Designing a nanobody against the glucose-specific EIIA component of Borreliella burgdorferi

The target is the PTS EIIA type-1 domain of the PTS system glucose-specific EIIA component from Borreliella burgdorferi: DEAFAEKIVGDGIAILPTSNELLAPCDGKIGKIFKTNHAFSLETKEGVEIFVHFGINTLNLNGKGFTRVAEEGINVKQGEVIIRLDLEYLKEHSESVITPVVIAN

The starting binder is a 121-residue nanobody: QLQLVETGGGLVKPGGSLRLSCVVSGFTFSDLYMAWVRQAPGKELEWVSSIFADGELTYYEDSVKGRFTISTDNAKNTLYLQMSSLKPEDTAVYYCARGEWEPDGTRRVHWGQGTQVTVSS

This is the structural model for those sequences.
Amino acid sequence: DEAFAEKIVGDGIAILPTSNELLAPCDGKIGKIFKTNHAFSLETKEGVEIFVHFGINTLNLNGKGFTRVAEEGINVKQGEVIIRLDLEYLKEHSESVITPVVIAN
Amino acid sequence: QLQLVETGGGLVKPGGSLRLSCVVSGFTFSDLYMAWVRQAPGKELEWVSSIFADGELTYYEDSVKGRFTISTDNAKNTLYLQMSSLKPEDTAVYYCARGEWEPDGTRRVHWGQGTQVTVSS
Repeated sequence: DEAFAEKIVGDGIAILPTSNELLAPCDGKIGKIFKTNHAFSLETKEGVEIFVHFGINTLNLNGKGFTRVAEEGINVKQGEVIIRLDLEYLKEHSESVITPVVIAN
Repeated sequence: QLQLVETGGGLVKPGGSLRLSCVVSGFTFSDLYMAWVRQAPGKELEWVSSIFADGELTYYEDSVKGRFTISTDNAKNTLYLQMSSLKPEDTAVYYCARGEWEPDGTRRVHWGQGTQVTVSS
């Protein structure tokens, strides 16, 4: 039905960051870190692709407030820092800092 | 107001190709994900492919990998699905869908009306 249909397209949760760090949500291999450093993908050992996107419409900040820490293709553990955030700047200049964590495949 | 309109479906022989289009209006294209989902007669919805951001990240269901290509044209606000090597099993209504997250964290999915693809001798 509608609830099932909504899950089939990008099922996930939204979190509220409280620190200047965007962390790996679980163990895995970093796939893509977006050019503007506001989002990244991670593939788990089981083949699950996870997409983490800081904030809403934050692509429009064109990288301001984001600093890439991790590299594409490396293996990381849950809690490792992937992207460093200027959270005060981001709260001031973003529509929302709510961060979707989505299963992409 | 957001609208998603699919076109490009039709009848095609096995081994043939079609390109589906989904024109999106009412939204900025860049910060959300888009997907193609299909429903064969009498079957449940099946996810086919997704694209994130301006094409930097694409994903495909296993049975269509190598045969289907998802893409976007941001200048036209259009999502595409290029389908090749079509099989009778690909017969379905194909929907484009747009996932969106509200500032309060609520997730919404917007759907088009669908376009029929029929693969038959």

Numbering runs sequentially along each chain, without an antibody scheme. The site centres on a largely hydrophobic target surface that includes Ile13, Ala14, Phe51, His53, Pro100 and Val102. Around it lie a short helix and loop spanning Phe4 to Gly10, the Ile56 to Leu59 segment, and a rim carrying Lys32, Phe34 and Glu49. The nanobody starts with CDR1 near target Asn57, CDR2 on the rim and CDR3 on the hydrophobic centre, while its framework covers target Ala5, Ile8 and Val9.

All structures and outcomes are computed rather than measured, with each effect judged by comparing predicted interfaces. Every variant carries nanobody mutations made on the best design so far and is ranked against that design.

W101F ranks slightly better and is kept. In CDR3, the phenylalanine lies against target Ile13, Ala14, Pro100 and Val102, just as the tryptophan does. The smaller ring seems sufficient for this apolar patch, although the unchanged contacts do not explain its edge.

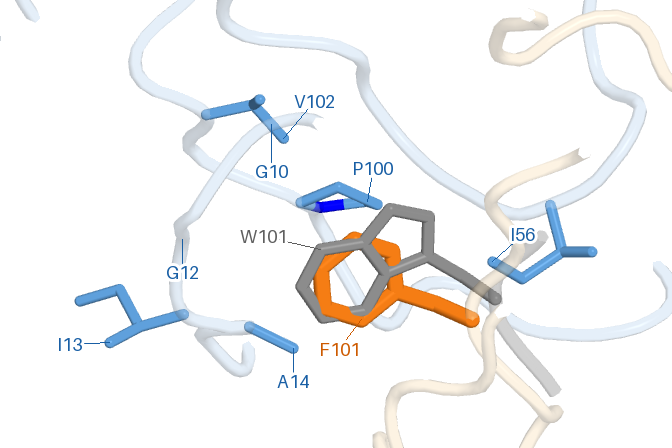
W101F, with the old side chain in gray, the new one in orange, and target residues including Ile13, Ala14, Pro100 and Val102 in blue. Dashes in these pictures mark polar contacts in a single prediction; only those that persist from model to model count as bonds in the text.

S30G is predicted to be tolerated, with no gain, and is not kept. The CDR1 serine only grazes target Asn57 and the glycine has no lasting contact, so there is apparently little here to lose.

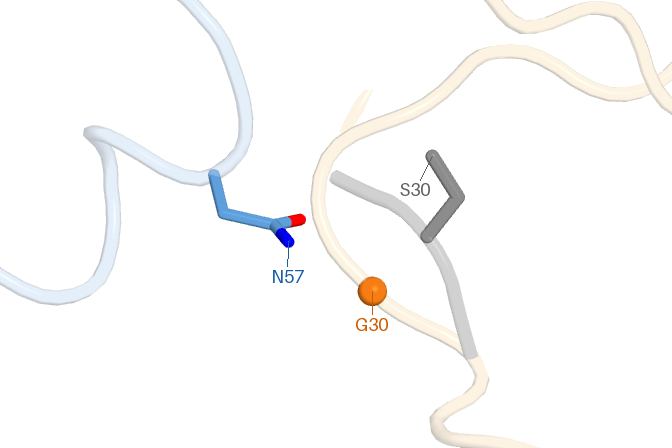
S30G beside target Asn57.

R107V is predicted to be severely damaging and is dropped. The CDR3 arginine hydrogen-bonds to the backbone of target Glu6, Val9 and Gly10, whereas with valine the nanobody cannot be placed reliably. A short apolar side chain has neither the reach nor the donors for those bonds, which probably anchor the loop.

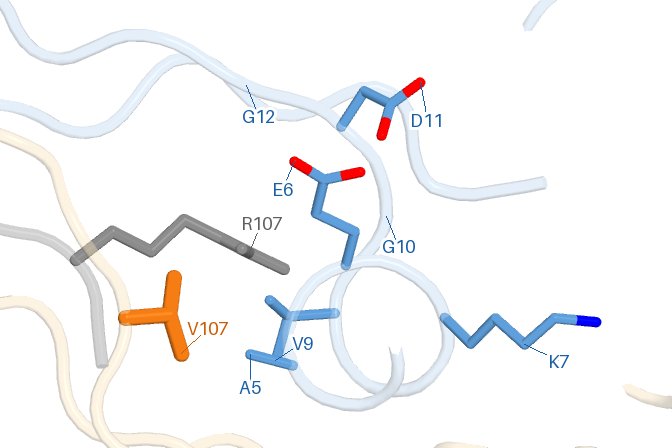
R107V with the target stretch that includes Glu6, Val9 and Gly10.

F29S+A53G ranks better and becomes the best design so far. In CDR1, Phe29 has no stable partner, while Ser29 bonds through its backbone to target Asn57. In CDR2, removing the Ala53 methyl loosens the contact with target Phe34. Binder Leu32 also reaches target Phe51 as binder Asp31 loses its bond to target His53. The loops seem to resettle, but this pair alone cannot tell us which mutation matters.

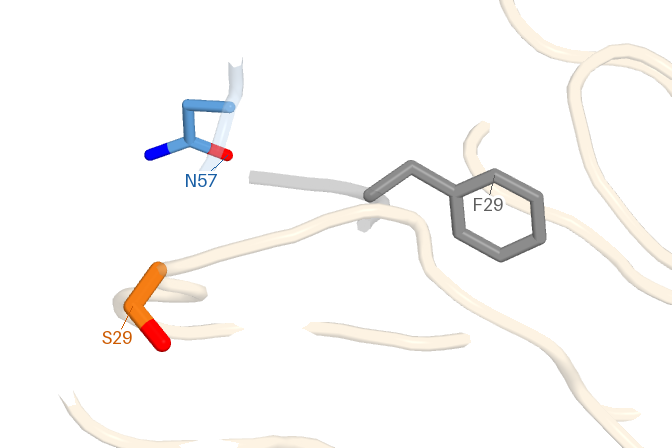
F29S near target Asn57, with the old binder laid onto the new pose.

D31Y+G99L leaves the ranking about where it is and is set aside. Either residue at binder position 31 only brushes target Asn57. In CDR3, Leu99 reaches target Gly10, which the glycine does not, but binder Tyr33 loses its bond to target Val9 and its contact with target Val102. The gains and losses may cancel.

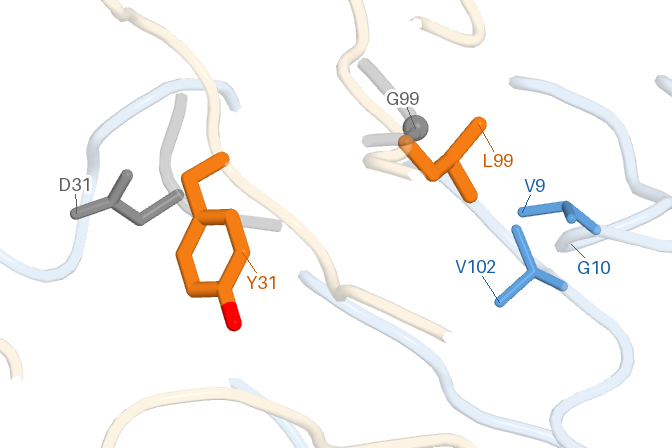
D31Y+G99L with target Val9, Gly10 and Val102.

F101M+P103R+V109Q, all in CDR3, ranks worse and is dropped. Met101 keeps target Ala14 and Pro100 but trades Ile13 and Val102 for Ile56. Arg103 forms a salt bridge with target Glu95, losing the proline's backbone bond to target Ser96. Gln109 replaces packing against target Glu6 and Val9 with a bond to the Val9 backbone. The new polar contacts apparently do not repay what is lost, though no single mutation can be blamed.

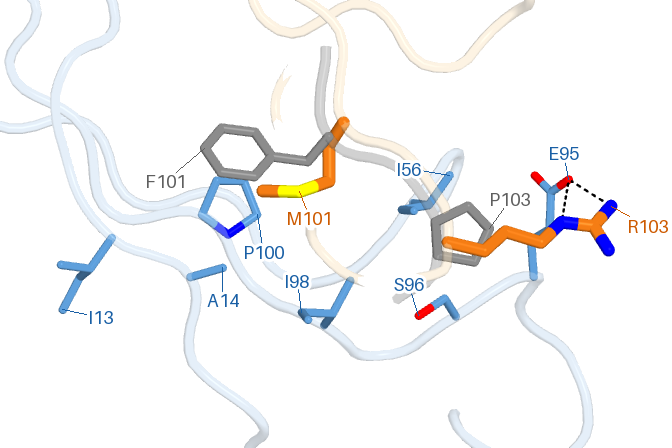
F101M+P103R among target Ile13, Ala14, Ile56, Glu95, Ser96 and Pro100.

The reversion S29F is predicted to be neutral, so Ser29 stays. The phenylalanine rests on target Ile56 in place of the serine's backbone bond to target Asn57. Since either residue serves, the earlier gain probably owes more to A53G.

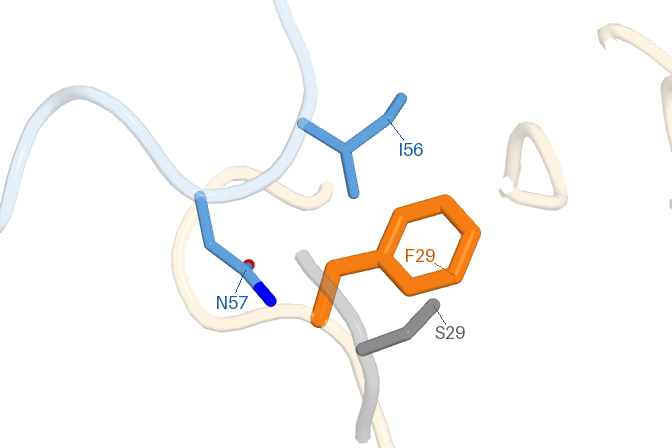
S29F beside target Ile56 and Asn57.

L32I ranks about the same and is not adopted. Both isomers at this CDR1 position cover target Phe51 and His53, although isoleucine loses target Pro100. The patch seems to accept either aliphatic shape.

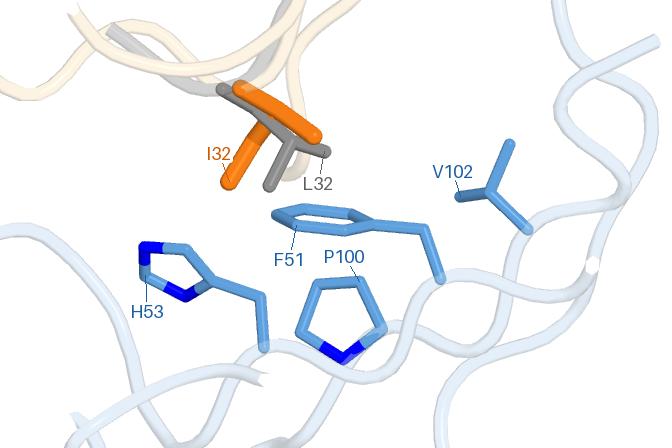
L32I with target Phe51, His53, Pro100 and Val102.

S29F+Y33A ranks far worse and is discarded. In CDR1, Tyr33 bonds to the backbone of target Val9 and Gly10 and lies against both, as well as target Val102. The variant has no dependable binding geometry from which to read new contacts. Because S29F alone is tolerated, suspicion falls on Y33A, which in this background may leave the target's Val9 and Gly10 loop poorly supported.

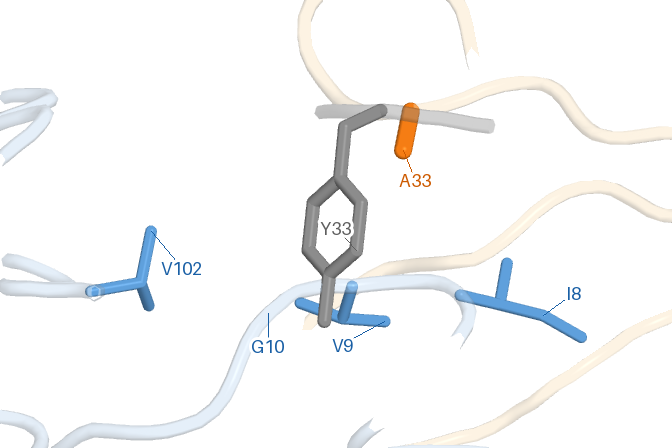
Y33A with target Ile8, Val9, Gly10 and Val102.

G99L on its own is predicted to be slightly advantageous and is carried forward. Where the glycine makes no lasting contact, leucine touches target Gly10 and Val102, plausibly filling spare room with apolar bulk. Binder Tyr33 again loses its bond to target Val9, which may limit the benefit.

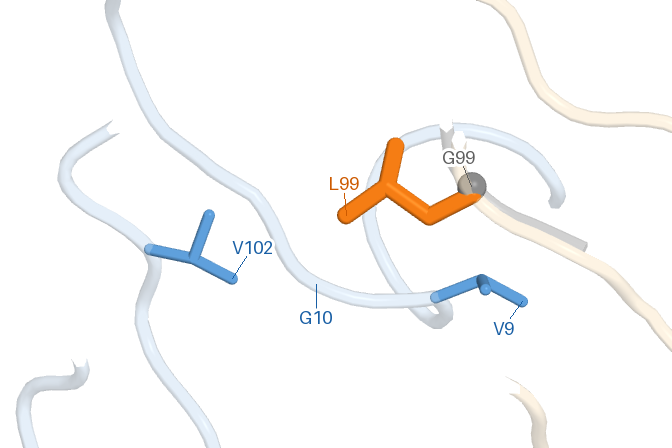
G99L beside target Val9, Gly10 and Val102.

S30G+D31Y ranks better, and both mutations are kept. Ser30 only skims target Leu59, whereas Gly30 makes a backbone hydrogen bond to target Asn57. Tyr31 hardly meets the target, giving up the aspartate's packing and its bonds to the backbone of target Asn57, Thr58 and Leu59, while binder Leu32 gains target Pro100 and Val102. Neither mutation brought a gain in its earlier setting, so the benefit may come from how CDR1 sits as a whole.

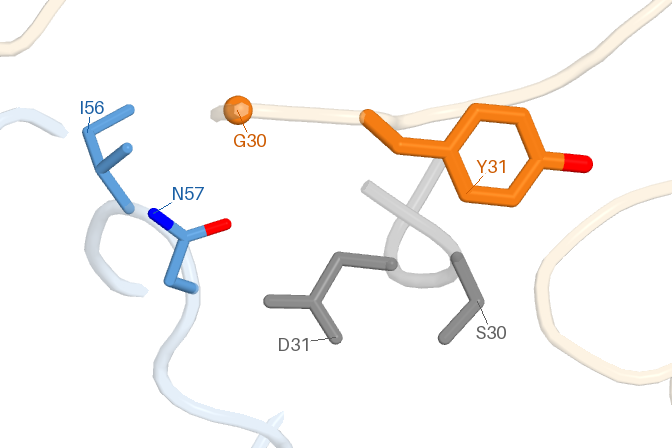
S30G+D31Y near target Ile56 and Asn57, with the old binder laid onto the new pose.

G30P+Y31F is predicted to be damaging and is rejected. Pro30 rests against target Leu59 and Asn60 but loses the backbone bond to target Asn57, and Phe31 lacks even the tyrosine's light touch there. Proline has no amide hydrogen and restricts the backbone, which could explain the result, but the two mutations are not separated.

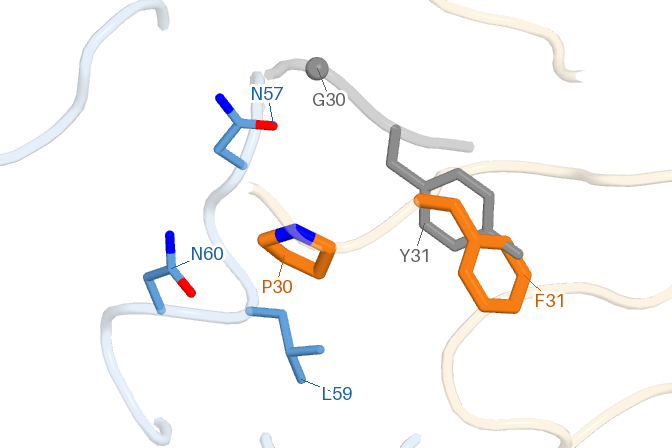
G30P+Y31F near target Asn57, Leu59 and Asn60, with the old binder laid onto the new pose.

Y33G+M34Q+E102T is predicted to be advantageous and becomes the best design so far. Gly33 gives up the tyrosine's contacts with target Val9 and Gly10. Binder position 34 stays out of contact, and position 102 still only grazes target Ile56. Elsewhere, binder Ala35 now meets target Val9, and binder Leu57 gains target Lys32 and Ser41. The contrast with Y33A is instructive: binder Leu99 now covers target Gly10 and may make the tyrosine dispensable. The credit cannot be divided among the three mutations, however.

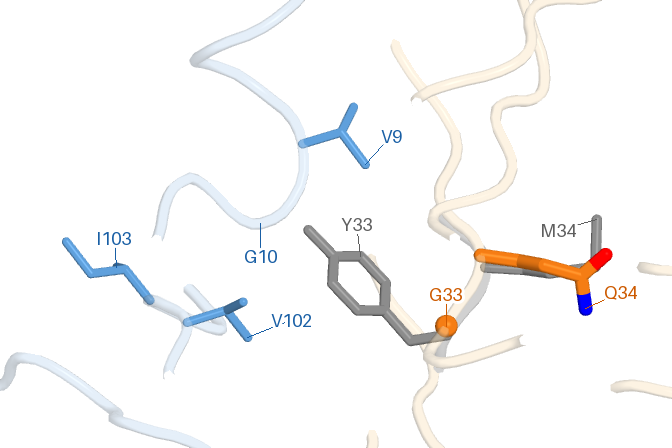
Y33G+M34Q with target Val9, Gly10, Val102 and Ile103.

L99I ranks worse, so leucine stays. The isoleucine contacts target Val9 instead of Gly10, and binder Ala97 loses its own hold on that valine. Branching close to the backbone seems to put the bulk in a less useful place.

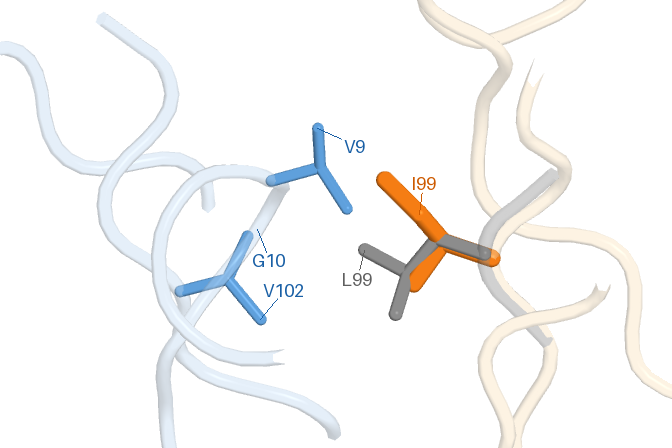
L99I beside target Val9, Gly10 and Val102.

L32I+E100D is predicted to be tolerated without benefit and is not kept. Ile32 retains target Phe51, His53 and Pro100 but loses Val102, and neither acid at CDR3 position 100 steadily engages the target. Both are conservative changes, consistent with the level result.

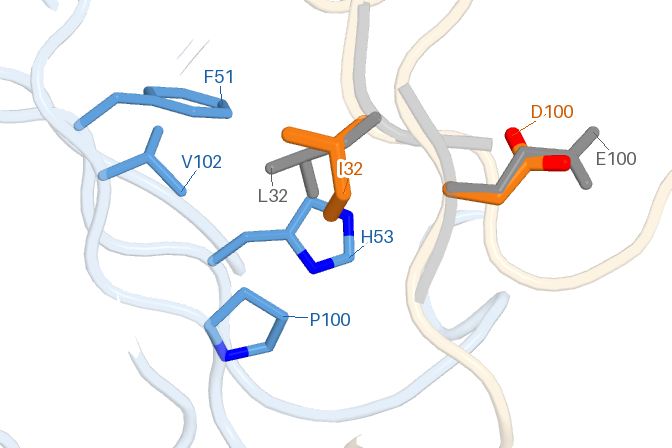
L32I+E100D with target Phe51, His53, Pro100 and Val102.

L32I+D104R ranks slightly better and is carried forward. Ile32 again keeps all the leucine's partners except target Val102, and CDR3 position 104 only brushes target Ile98 with either charge. The neutral results with L32I hint that the arginine contributes, but the contacts do not show how.

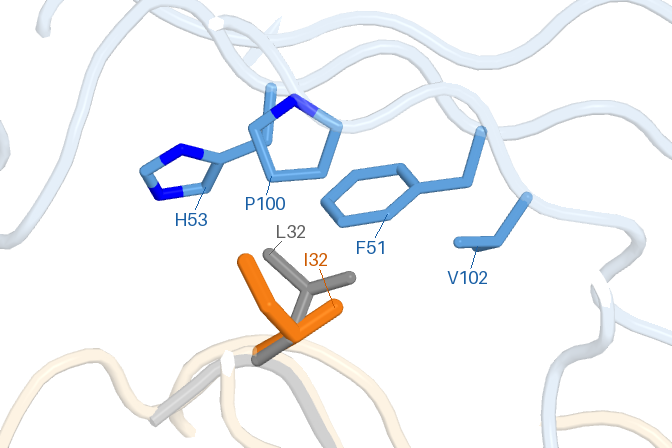
L32I against target Phe51, His53, Pro100 and Val102.

The reversion L99G is predicted to be strongly damaging and is dropped. Packing against target Gly10 gives way to a faint touch on Val9, and binder Ala35 and Leu45 shift to other target partners. The loss is much larger than the original gain from leucine, probably because, with glycine also at binder position 33, neither position can now cover this loop.

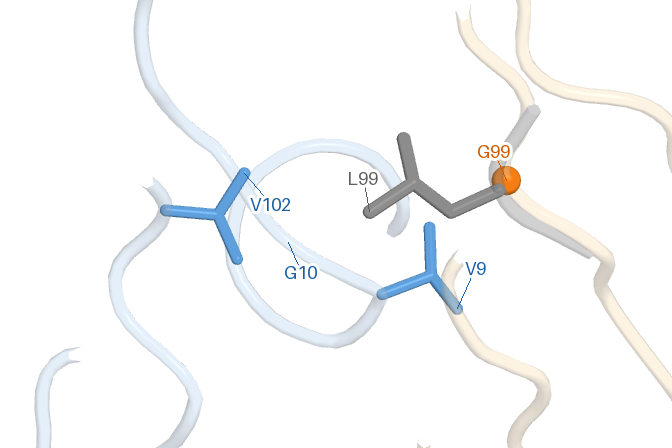
L99G beside target Val9, Gly10 and Val102.

Y59V+R107N ranks far worse and is rejected. In CDR2, Val59 keeps target Ala104 and Asn105 but loses the tyrosine's hydrogen bond and packing with target Glu49. Asn107 only skims target Glu6 and Gly10, making none of the arginine's bonds to the backbone. Both side chains appear too short. R107V suggests that losing the arginine could be enough, so the cost of Y59V remains uncertain.

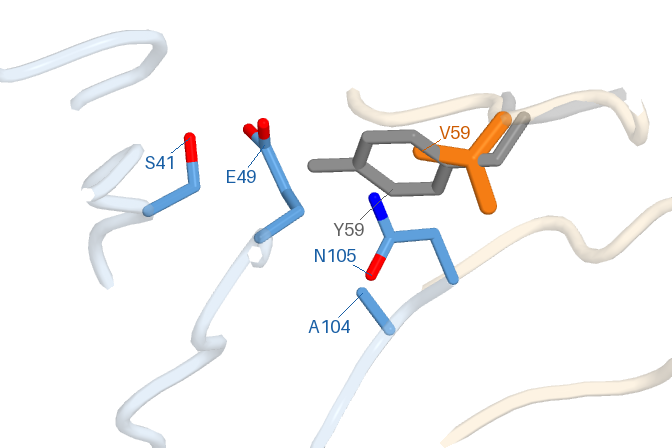
Y59V with target Ser41, Glu49, Ala104 and Asn105.

The best design overall carries F29S+S30G+D31Y+L32I+Y33G+M34Q+A53G+G99L+W101F+E102T+D104R. It ranks far better than the start, and its interface is predicted with confidence.

Its sequence is: QLQLVETGGGLVKPGGSLRLSCVVSGFTSGYIGQAWVRQAPGKELEWVSSIFGDGELTYYEDSVKGRFTISTDNAKNTLYLQMSSLKPEDTAVYYCARLEFTPRGTRRVHWGQGTQVTVSS

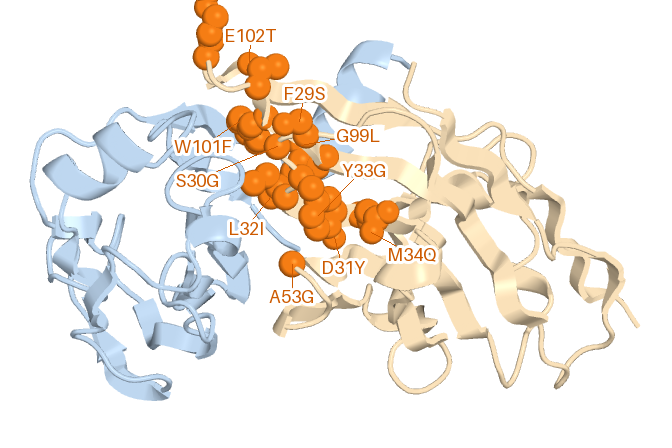
The whole final complex, with the target in pale blue, the binder in pale orange and the side chains that differ from the start as orange spheres.

The predictions favor, above all, a binder that holds the target's Glu6 to Gly10 stretch. That means arginine at binder position 107 to bond to the backbone, and a side chain covering target Gly10, supplied here by leucine at 99. Binder Ala35, Val37, Leu45, Trp47, Ala97, Val109 and Trp111 provide an apolar bed for target Ala5, Ile8 and Val9. On the hydrophobic centre, the predictions favor an aromatic at binder position 101, with phenylalanine slightly ahead, and leucine or isoleucine at 32.

At the edges, the favored design has small residues at binder positions 29 and 30 bonding to target Asn57, and glycine at 53. It retains binder Phe52, Glu56 and Leu57 across target Phe51, Phe34 and Lys32, binder Tyr59 on target Glu49, and binder Pro103 by target Glu95 and Ser96, though none of these retained residues is tested alone. The changes to avoid are shortening Arg107, putting isoleucine at 99, and leaving binder positions 33 and 99 both small. On the weaker evidence of combined mutations, the predictions also disfavor proline at 30 and trading CDR3's apolar packing for polar contacts.